# Designing a minibinder against a DUF1904 protein

An arginine on a target loop sits at the heart of this site, offering a positive charge, hydrogen-bond donors and a long side chain to rest against. The target is a DUF1904 domain-containing protein from Mollicutes, and the binder is a helical miniprotein of 82 residues.

Target sequence: MPIIKFSGLEKEQVNQFSKNIQTIAELVKADPKNIFVIWENSEVFVTEPSTKPIYVTVEWMARPDKEQLLADFIVDYFKDYSQKVWVFFTDVNSKLYAHRKKLG

Starting binder: SPPLTPEQRELVARLRALVGATNFRIAREYGEDADPFVDGLLEEARRRGIVREGSPAEPFVRNVLRDLSYDALKEIRAAKAQ

Here is the predicted structure of the unmutated complex.
Amino acid sequence: MPIIKFSGLEKEQVNQFSKNIQTIAELVKADPKNIFVIWENSEVFVTEPSTKPIYVTVEWMARPDKEQLLADFIVDYFKDYSQKVWVFFTDVNSKLYAHRKKLG
Amino acid sequence: SPPLTPEQRELVARLRALVGATNFRIAREYGEDADPFVDGLLEEARRRGIVREGSPAEPFVRNVLRDLSYDALKEIRAAKAQ
């Protein structure tokens, strides 16, 4: 259940990325129905704007052995656009409420 | 990721056996959505004494069960298609 949020991109760039949900599900052994790709309509300001920085946050039930796999996939996808892709993981174990119950 | 210790390998073996013995029952009781299904497997692991609630091993156990659940749910769906 990764929730993947992007700042510093256009909506269409994130929409195109979302076409990879099935590939991501296989990569991290997740149900593709439970993967969210979110465009945050926000800008990333840095000292070197020519790097076209992308700020990525991933909220999930902790998969520490899968972090590098997902981060590398995201960095690789945007490698021809951005020189500064930062990916941040947040564990949401025991913080998800769905199906009328606490999950994780 | 670092290689598993012998203790972790034994734990994985116990969890694999648990999933093989219980996956259809856990799916019937908790459903086939990944998060409730994994929670069901974890509760079963606690009942069998494989892990204690709140122990330092519990995050590792949950992560292993999530990996195993991916394949277990495919098996259940394949069996229902027959």

All structures and outcomes here are computed, with no affinity measurements behind them.

At the outset, binder helix 3 lies across target Arg63 and Lys29, while helix 2 and the preceding loop meet target His99, Leu103 and Gly104. Mutations are always in the binder. Each variant is made from, and compared with, the best design so far, called the parent.

## Helix 3 and the loop before helix 2

What does p.Asn63Ser do in helix 3? It ranks far worse than the parent. Binder Asn63 lies against target Arg63 and hydrogen-bonds to it and to target Asp65, whereas the serine variant has no reliable bound model. Serine is also polar, but may be too short to bridge these partners.

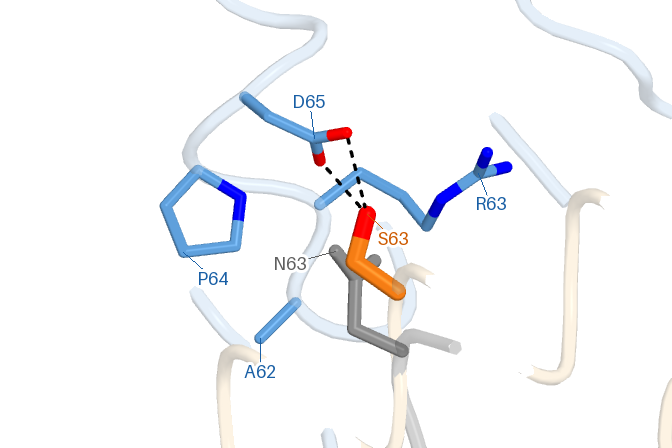
The p.Asn63Ser site, with the old side chain gray, the new one orange and target residues, including Arg63 and Asp65, blue. In every panel, a dashed line is a polar contact in that particular model; the discussion ignores those that don't recur across predictions.

How does p.Tyr30Trp + p.Tyr70Arg fare? Predicted binding is much weaker. Binder Tyr30, in helix 1, has no lasting target contact, while Tyr70, in helix 3, rests on target Lys29 and Ala30. The variant cannot be placed with confidence. Arginine might repel that lysine, but the mutations are not tested separately.

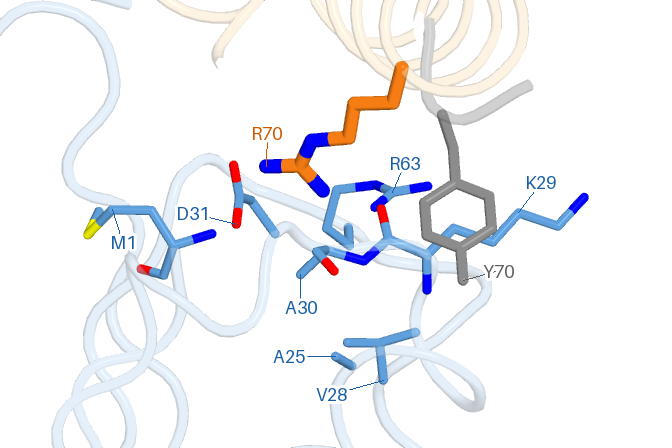
The p.Tyr70Arg mutation overlaid on the parent's pose, near target Lys29 and Ala30.

Where does p.Asn63Trp + p.Tyr70Met land? It comes out far behind in the prediction, with no dependable pose. The binder gives up both the amide linking target Arg63 and Asp65 and the ring covering target Lys29 and Ala30. Either loss could be responsible.

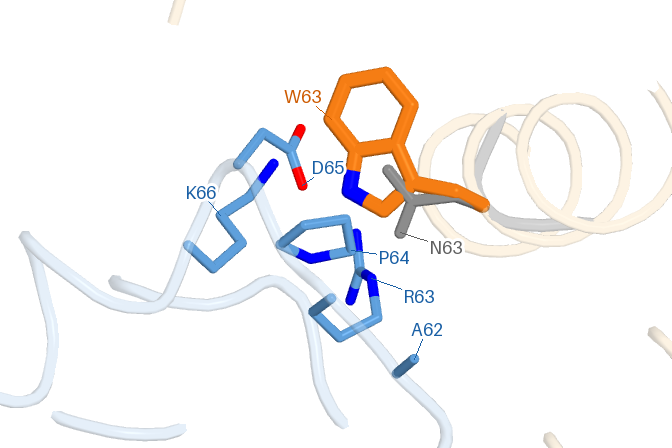
The p.Asn63Trp mutation overlaid on the parent's pose, beside target Arg63, Pro64 and Asp65.

What follows from p.Asp33Glu + p.Asp67Ala? The variant underperforms badly in silico, and its placement is uncertain. In the parent, loop residue Asp33 touches target His99, and Asp67 in helix 3 forms salt bridges with target Arg63 and Lys66. Alanine cannot pair with those charges, a plausible cost, although the longer acid at position 33 may contribute.

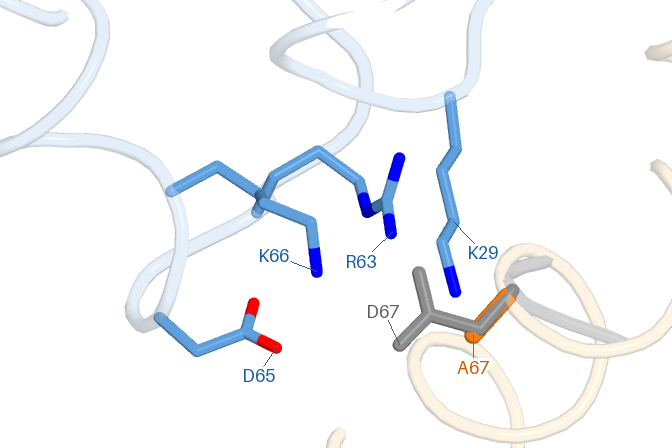
The p.Asp67Ala mutation superimposed on the parent's pose, with target Lys29, Arg63, Asp65 and Lys66.

What happens with p.Tyr70Asp? Predicted binding is far weaker. The binder's ring on target Lys29 and Ala30 gives way to a short acid, and no trustworthy pose results. An opposite charge near the lysine is apparently no substitute for a broad packing surface.

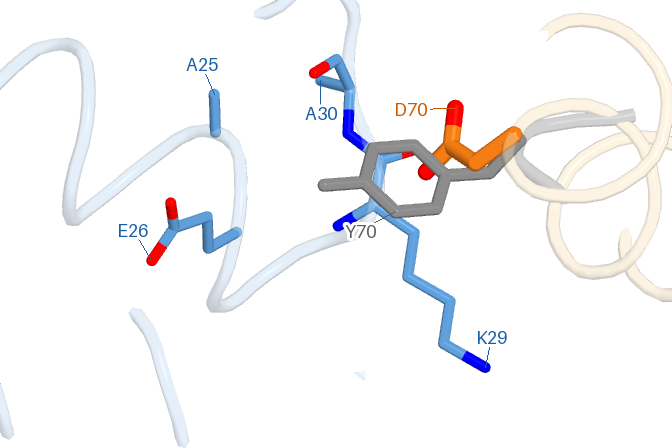
The p.Tyr70Asp mutation overlaid on the parent's pose, near target Glu26, Lys29 and Ala30.

How does p.Asp33Leu compare with the parent? It ranks far worse. The binder's loop aspartate leans on target His99, and no convincing complex emerges with leucine. A greasy side chain may suit this polar neighborhood poorly, though the old contact alone does not explain so large a drop.

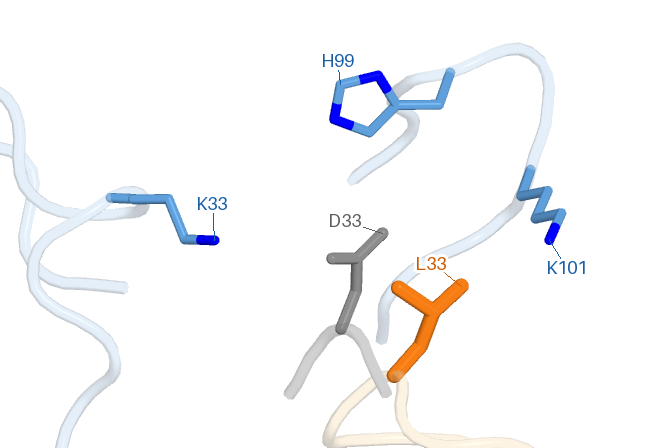
The p.Asp33Leu site, with target Lys33, His99 and Lys101.

What is the effect of p.Asn63Arg? The variant comes out far behind in the prediction. The binder loses its compact link to target Arg63 and Asp65, and the model settles on no clear placement. Arginine could in principle pair with the aspartate, but its length and charge may be awkward beside target Arg63 and Lys66.

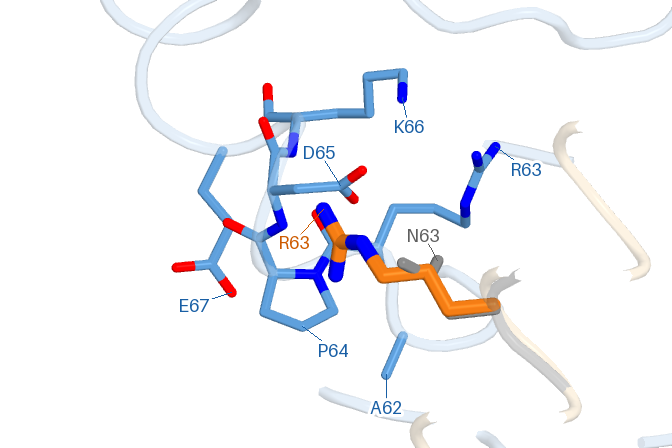
The p.Asn63Arg mutation superimposed on the parent's pose, among target Arg63, Asp65 and Lys66.

## Across the three helices

How does p.Pro36Val + p.Arg66Tyr perform? It ranks far better and becomes the parent, so both mutations carry forward. In helix 2, binder Val36 keeps proline's contacts with target His99 and Leu103. In helix 3, Tyr66 lies against target Met61 and Arg63 as arginine did, but without setting two positive charges side by side.

Elsewhere, binder Asp33 gains a hydrogen bond to target Asn34, though it also nears the like charge of target Asp31, and the backbone of binder Ala34 hydrogen-bonds to that Asp31. Packing is lost between binder Asp35 and target Leu103, and between binder Tyr70 and target Ala30. Relief of repulsion is a plausible explanation, as is a resettling of helix 2 without proline, so neither mutation can claim the gain alone.

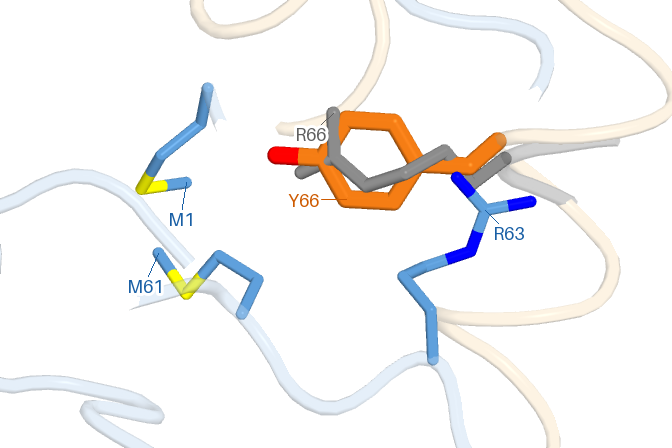
The p.Arg66Tyr site, with target Met1, Met61 and Arg63.

What does p.Glu10Ala do? Predicted binding is about the same, and the parent is kept. Neither glutamate nor alanine at this helix 1 position stays in touch with the target. A hydrogen bond from binder Arg62 to the backbone of target Gly104 disappears at no evident cost.

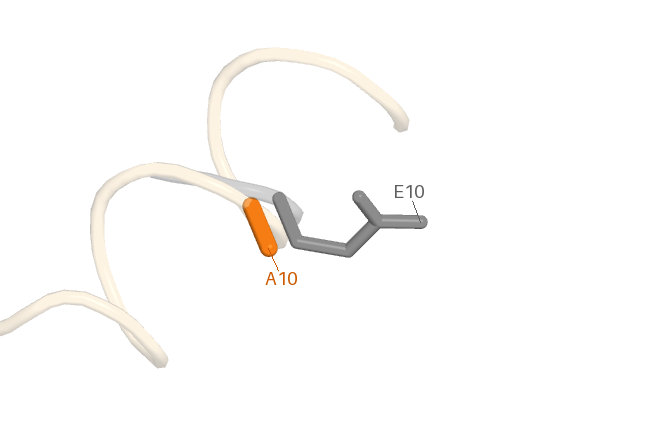
The p.Glu10Ala site, with no target residue near enough to draw.

Where does p.Asp35Tyr + p.Asp67Glu rank? It ranks far worse, with no reliable pose. In this parent, Asp35 of helix 2 hydrogen-bonds to target Asn34, and Asp67 pairs with target Arg63 and Lys66. A bulky ring could disrupt the first contact, while glutamate keeps the charge but could misplace it. The two effects cannot be separated.

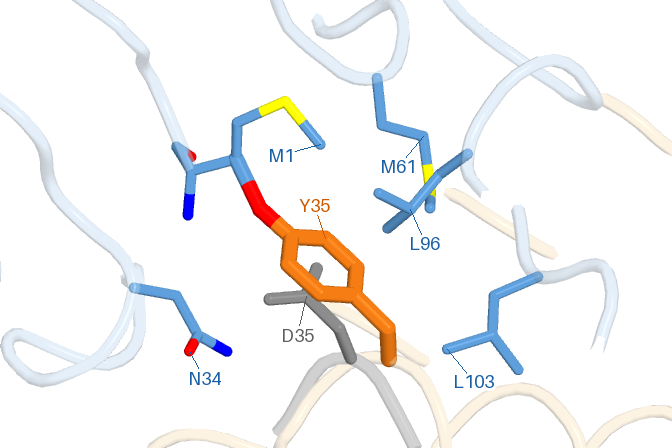
The p.Asp35Tyr site, near target Asn34, Met61 and Leu103.

What comes of p.Asp39His + p.Asn63Trp? The variant underperforms by a wide margin in silico. In helix 2, binder His39 retains the contacts with target Leu103 and the Gly104 backbone, but lacks aspartate's salt bridge to target Lys101. Binder Trp63 rests on target Pro64 and Asp65 and still hydrogen-bonds to the latter, but lets go of target Arg63.

Binder Asp67 also trades its salt bridge with target Arg63 for one with target Lys29, and binder Arg62 loses hydrogen bonds to target Ser94 and Gly104. A looser hold on the central arginine may matter, but either mutation could drive the decline.

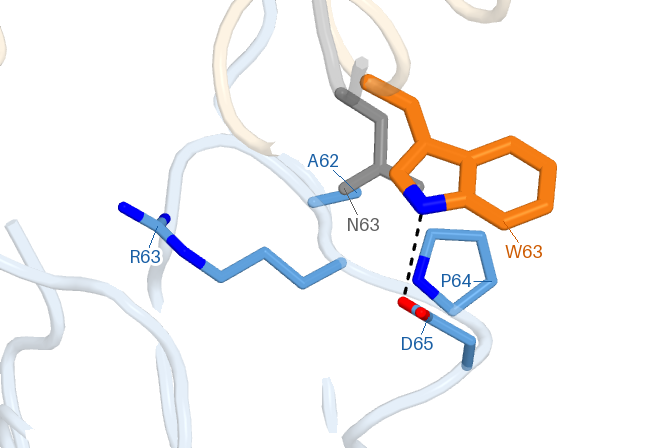
The p.Asn63Trp site, beside target Arg63, Pro64 and Asp65.

How does p.Val38Gln fare? Predicted binding is weaker. Neither side chain at this helix 2 position has a persistent target contact, so the effect is presumably indirect. Binder Asp71 gains a salt bridge to target Lys29, while binder Arg62 loses its hydrogen bonds to target Ser94 and Gly104, perhaps because the helices shift.

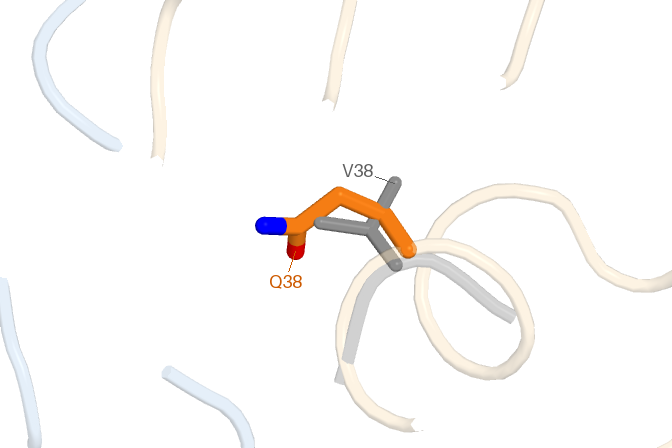
The p.Val38Gln site, with no target residue close enough to appear.

## Along helices 2 and 3

What does p.Tyr70Phe change? The variant comes out level in the prediction, and tyrosine stays. Phenylalanine keeps the packing on target Lys29 and adds target Glu26, which also forms a salt bridge with binder Lys74. The tyrosine hydroxyl therefore seems dispensable, and the added contacts bring no clear advantage.

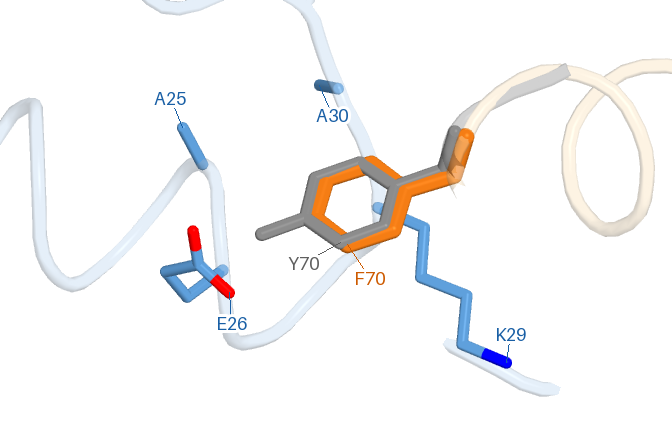
The p.Tyr70Phe site, with target Glu26, Lys29 and Ala30.

How does p.Asp35Lys + p.Glu43Phe compare? It comes out far behind in the prediction and cannot be positioned reliably. In the parent's helix 2, Asp35 hydrogen-bonds to target Asn34, while Glu43 only grazes target Lys101. Removing two acids and adding a base may be unfavorable against a lysine-rich site, though the share of each mutation is unknown.

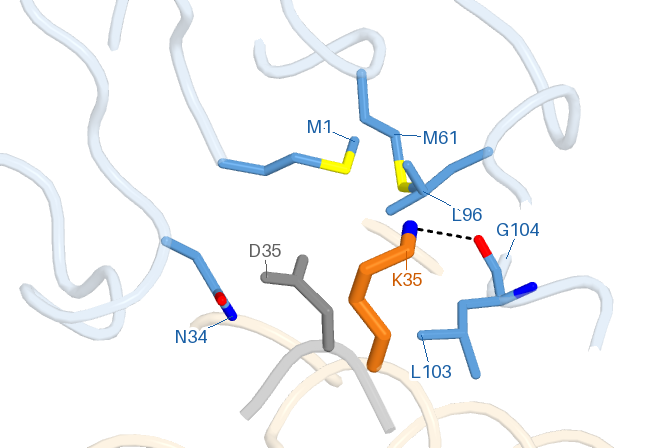
The p.Asp35Lys site, near target Met1, Asn34 and Leu103.

What about p.Glu43Asp? It ranks about the same and is not carried forward. The shorter binder side chain keeps its charge but gives up the glancing contact with target Lys101, which suggests that this contact contributes little in the current parent.

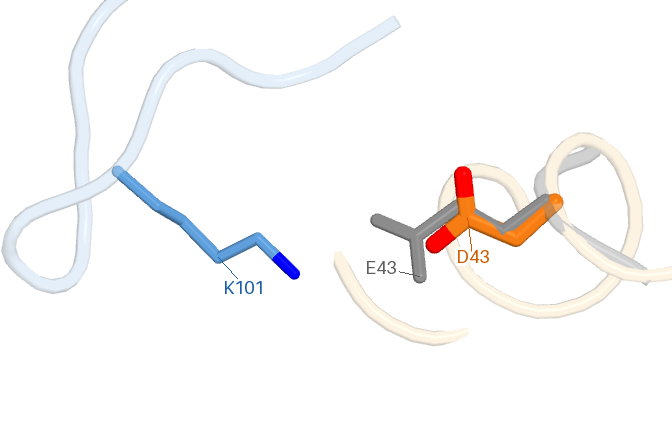
The p.Glu43Asp site, with target Lys101.

What results from p.Tyr70Glu? Predicted binding is much weaker. Binder Glu70 forms a salt bridge with target Lys29 in place of the ring's packing, and binder Asp35 gains a hydrogen bond to the backbone of target Met1. However, binder Leu42 leaves target Gly104, binder Arg62 loses its hydrogen bond to target Ser94, and binder Asn63 loses its bond to target Arg63. As with aspartate here, charge seems a poor replacement for the ring, which may help seat the whole interface.

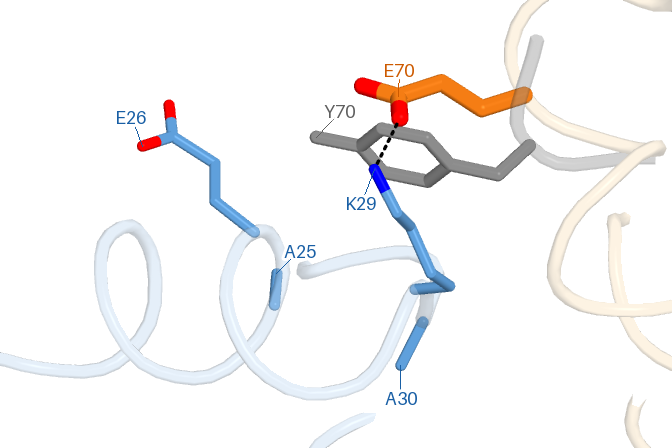
The p.Tyr70Glu site, beside target Glu26 and Lys29.

Where does p.Pro59His + p.Tyr70Trp end up? It underperforms the parent in silico. In helix 3, binder His59 touches and hydrogen-bonds to target Asn93, which proline hardly reached. Binder Trp70 spreads beyond target Lys29 to Ala25 and Glu26. Despite these additions, the hydrogen bond from binder Arg62 to target Ser94 is lost. That loss recurs in several lower-ranked variants, but the contacts do not establish a cause.

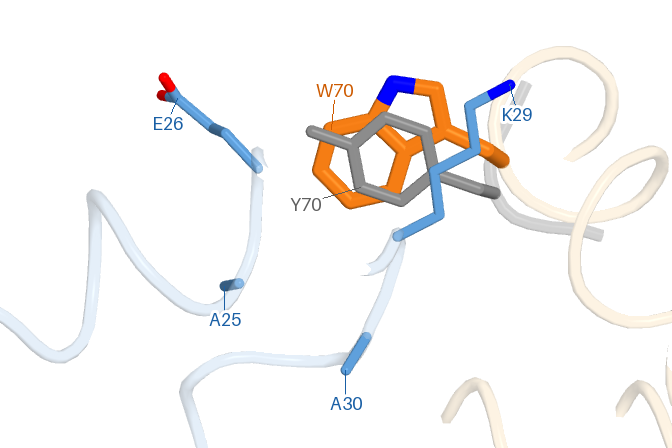
The p.Tyr70Trp site, with target Ala25, Glu26 and Lys29.

What is the effect of p.Ala34Met? It comes out ahead in the prediction and becomes the parent. At the start of helix 2, binder Met34 keeps alanine's packing and backbone hydrogen bond with target Asp31, and also reaches target Ala30. The added nonpolar contact probably accounts for the gain, even as binder Arg62 loses its packing on target Asn93 and its hydrogen bond to target Gly104.

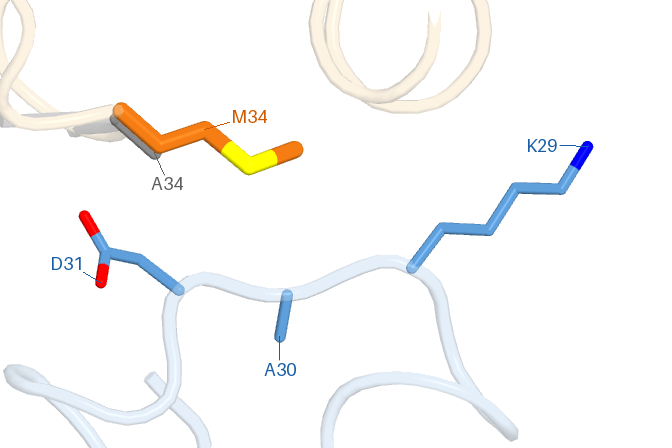
The p.Ala34Met site, near target Lys29, Ala30 and Asp31.

How does p.Asp67Ile perform? It ranks far worse, with no credible bound model. Binder Asp67 rests on target Lys29 and forms salt bridges with target Arg63 and Lys66, which isoleucine cannot do. Those bridges appear to outweigh any repulsion from nearby target Asp65.

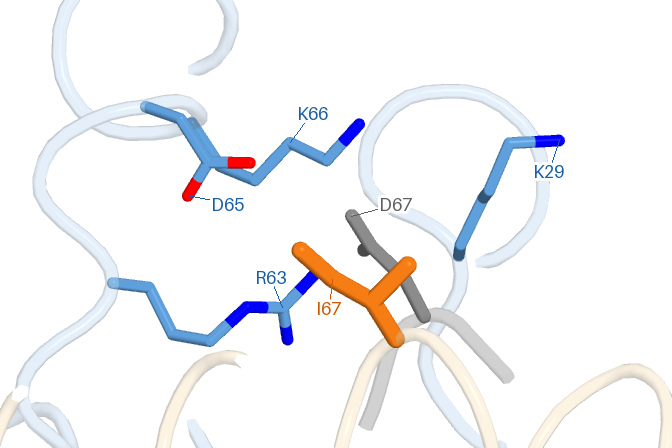
The p.Asp67Ile site, among target Lys29, Arg63, Asp65 and Lys66.

## The whole interface

The best design overall carries p.Ala34Met + p.Pro36Val + p.Arg66Tyr. Its predicted binding is far stronger than that of the starting binder, and its interface is modelled with confidence.

Final binder: SPPLTPEQRELVARLRALVGATNFRIAREYGEDMDVFVDGLLEEARRRGIVREGSPAEPFVRNVLYDLSYDALKEIRAAKAQ

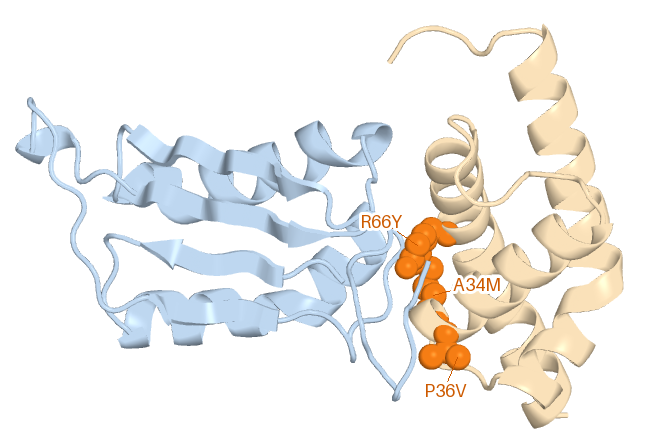
The final complex, with the target pale blue, the binder pale orange and the side chains from p.Ala34Met + p.Pro36Val + p.Arg66Tyr as orange spheres.

The predictions favor a helix 3 that surrounds target Arg63 with a compact amide at binder position 63, an aspartate at 67 and an uncharged ring at 66, the last tested only alongside Val36. At binder position 70 they favor tyrosine or phenylalanine against target Lys29. Keeping binder Arg62 bonded to target Ser94 may also help.

Around helix 2, the favored design has a longer nonpolar side chain at position 34 reaching target Ala30. It keeps aspartates at 33 and 35 for target Asn34, and at 39 for target Lys101 and Gly104, although positions 35 and 39 are changed only in paired mutations. Alanine at 10 and aspartate at 43 are tolerated.

The predictions argue against serine or arginine at binder position 63, an acid at 70, glutamine at 38, and hydrophobic replacements for Asp33 or Asp67. They favor extra packing where it leaves the polar network around target Arg63 and Ser94 intact.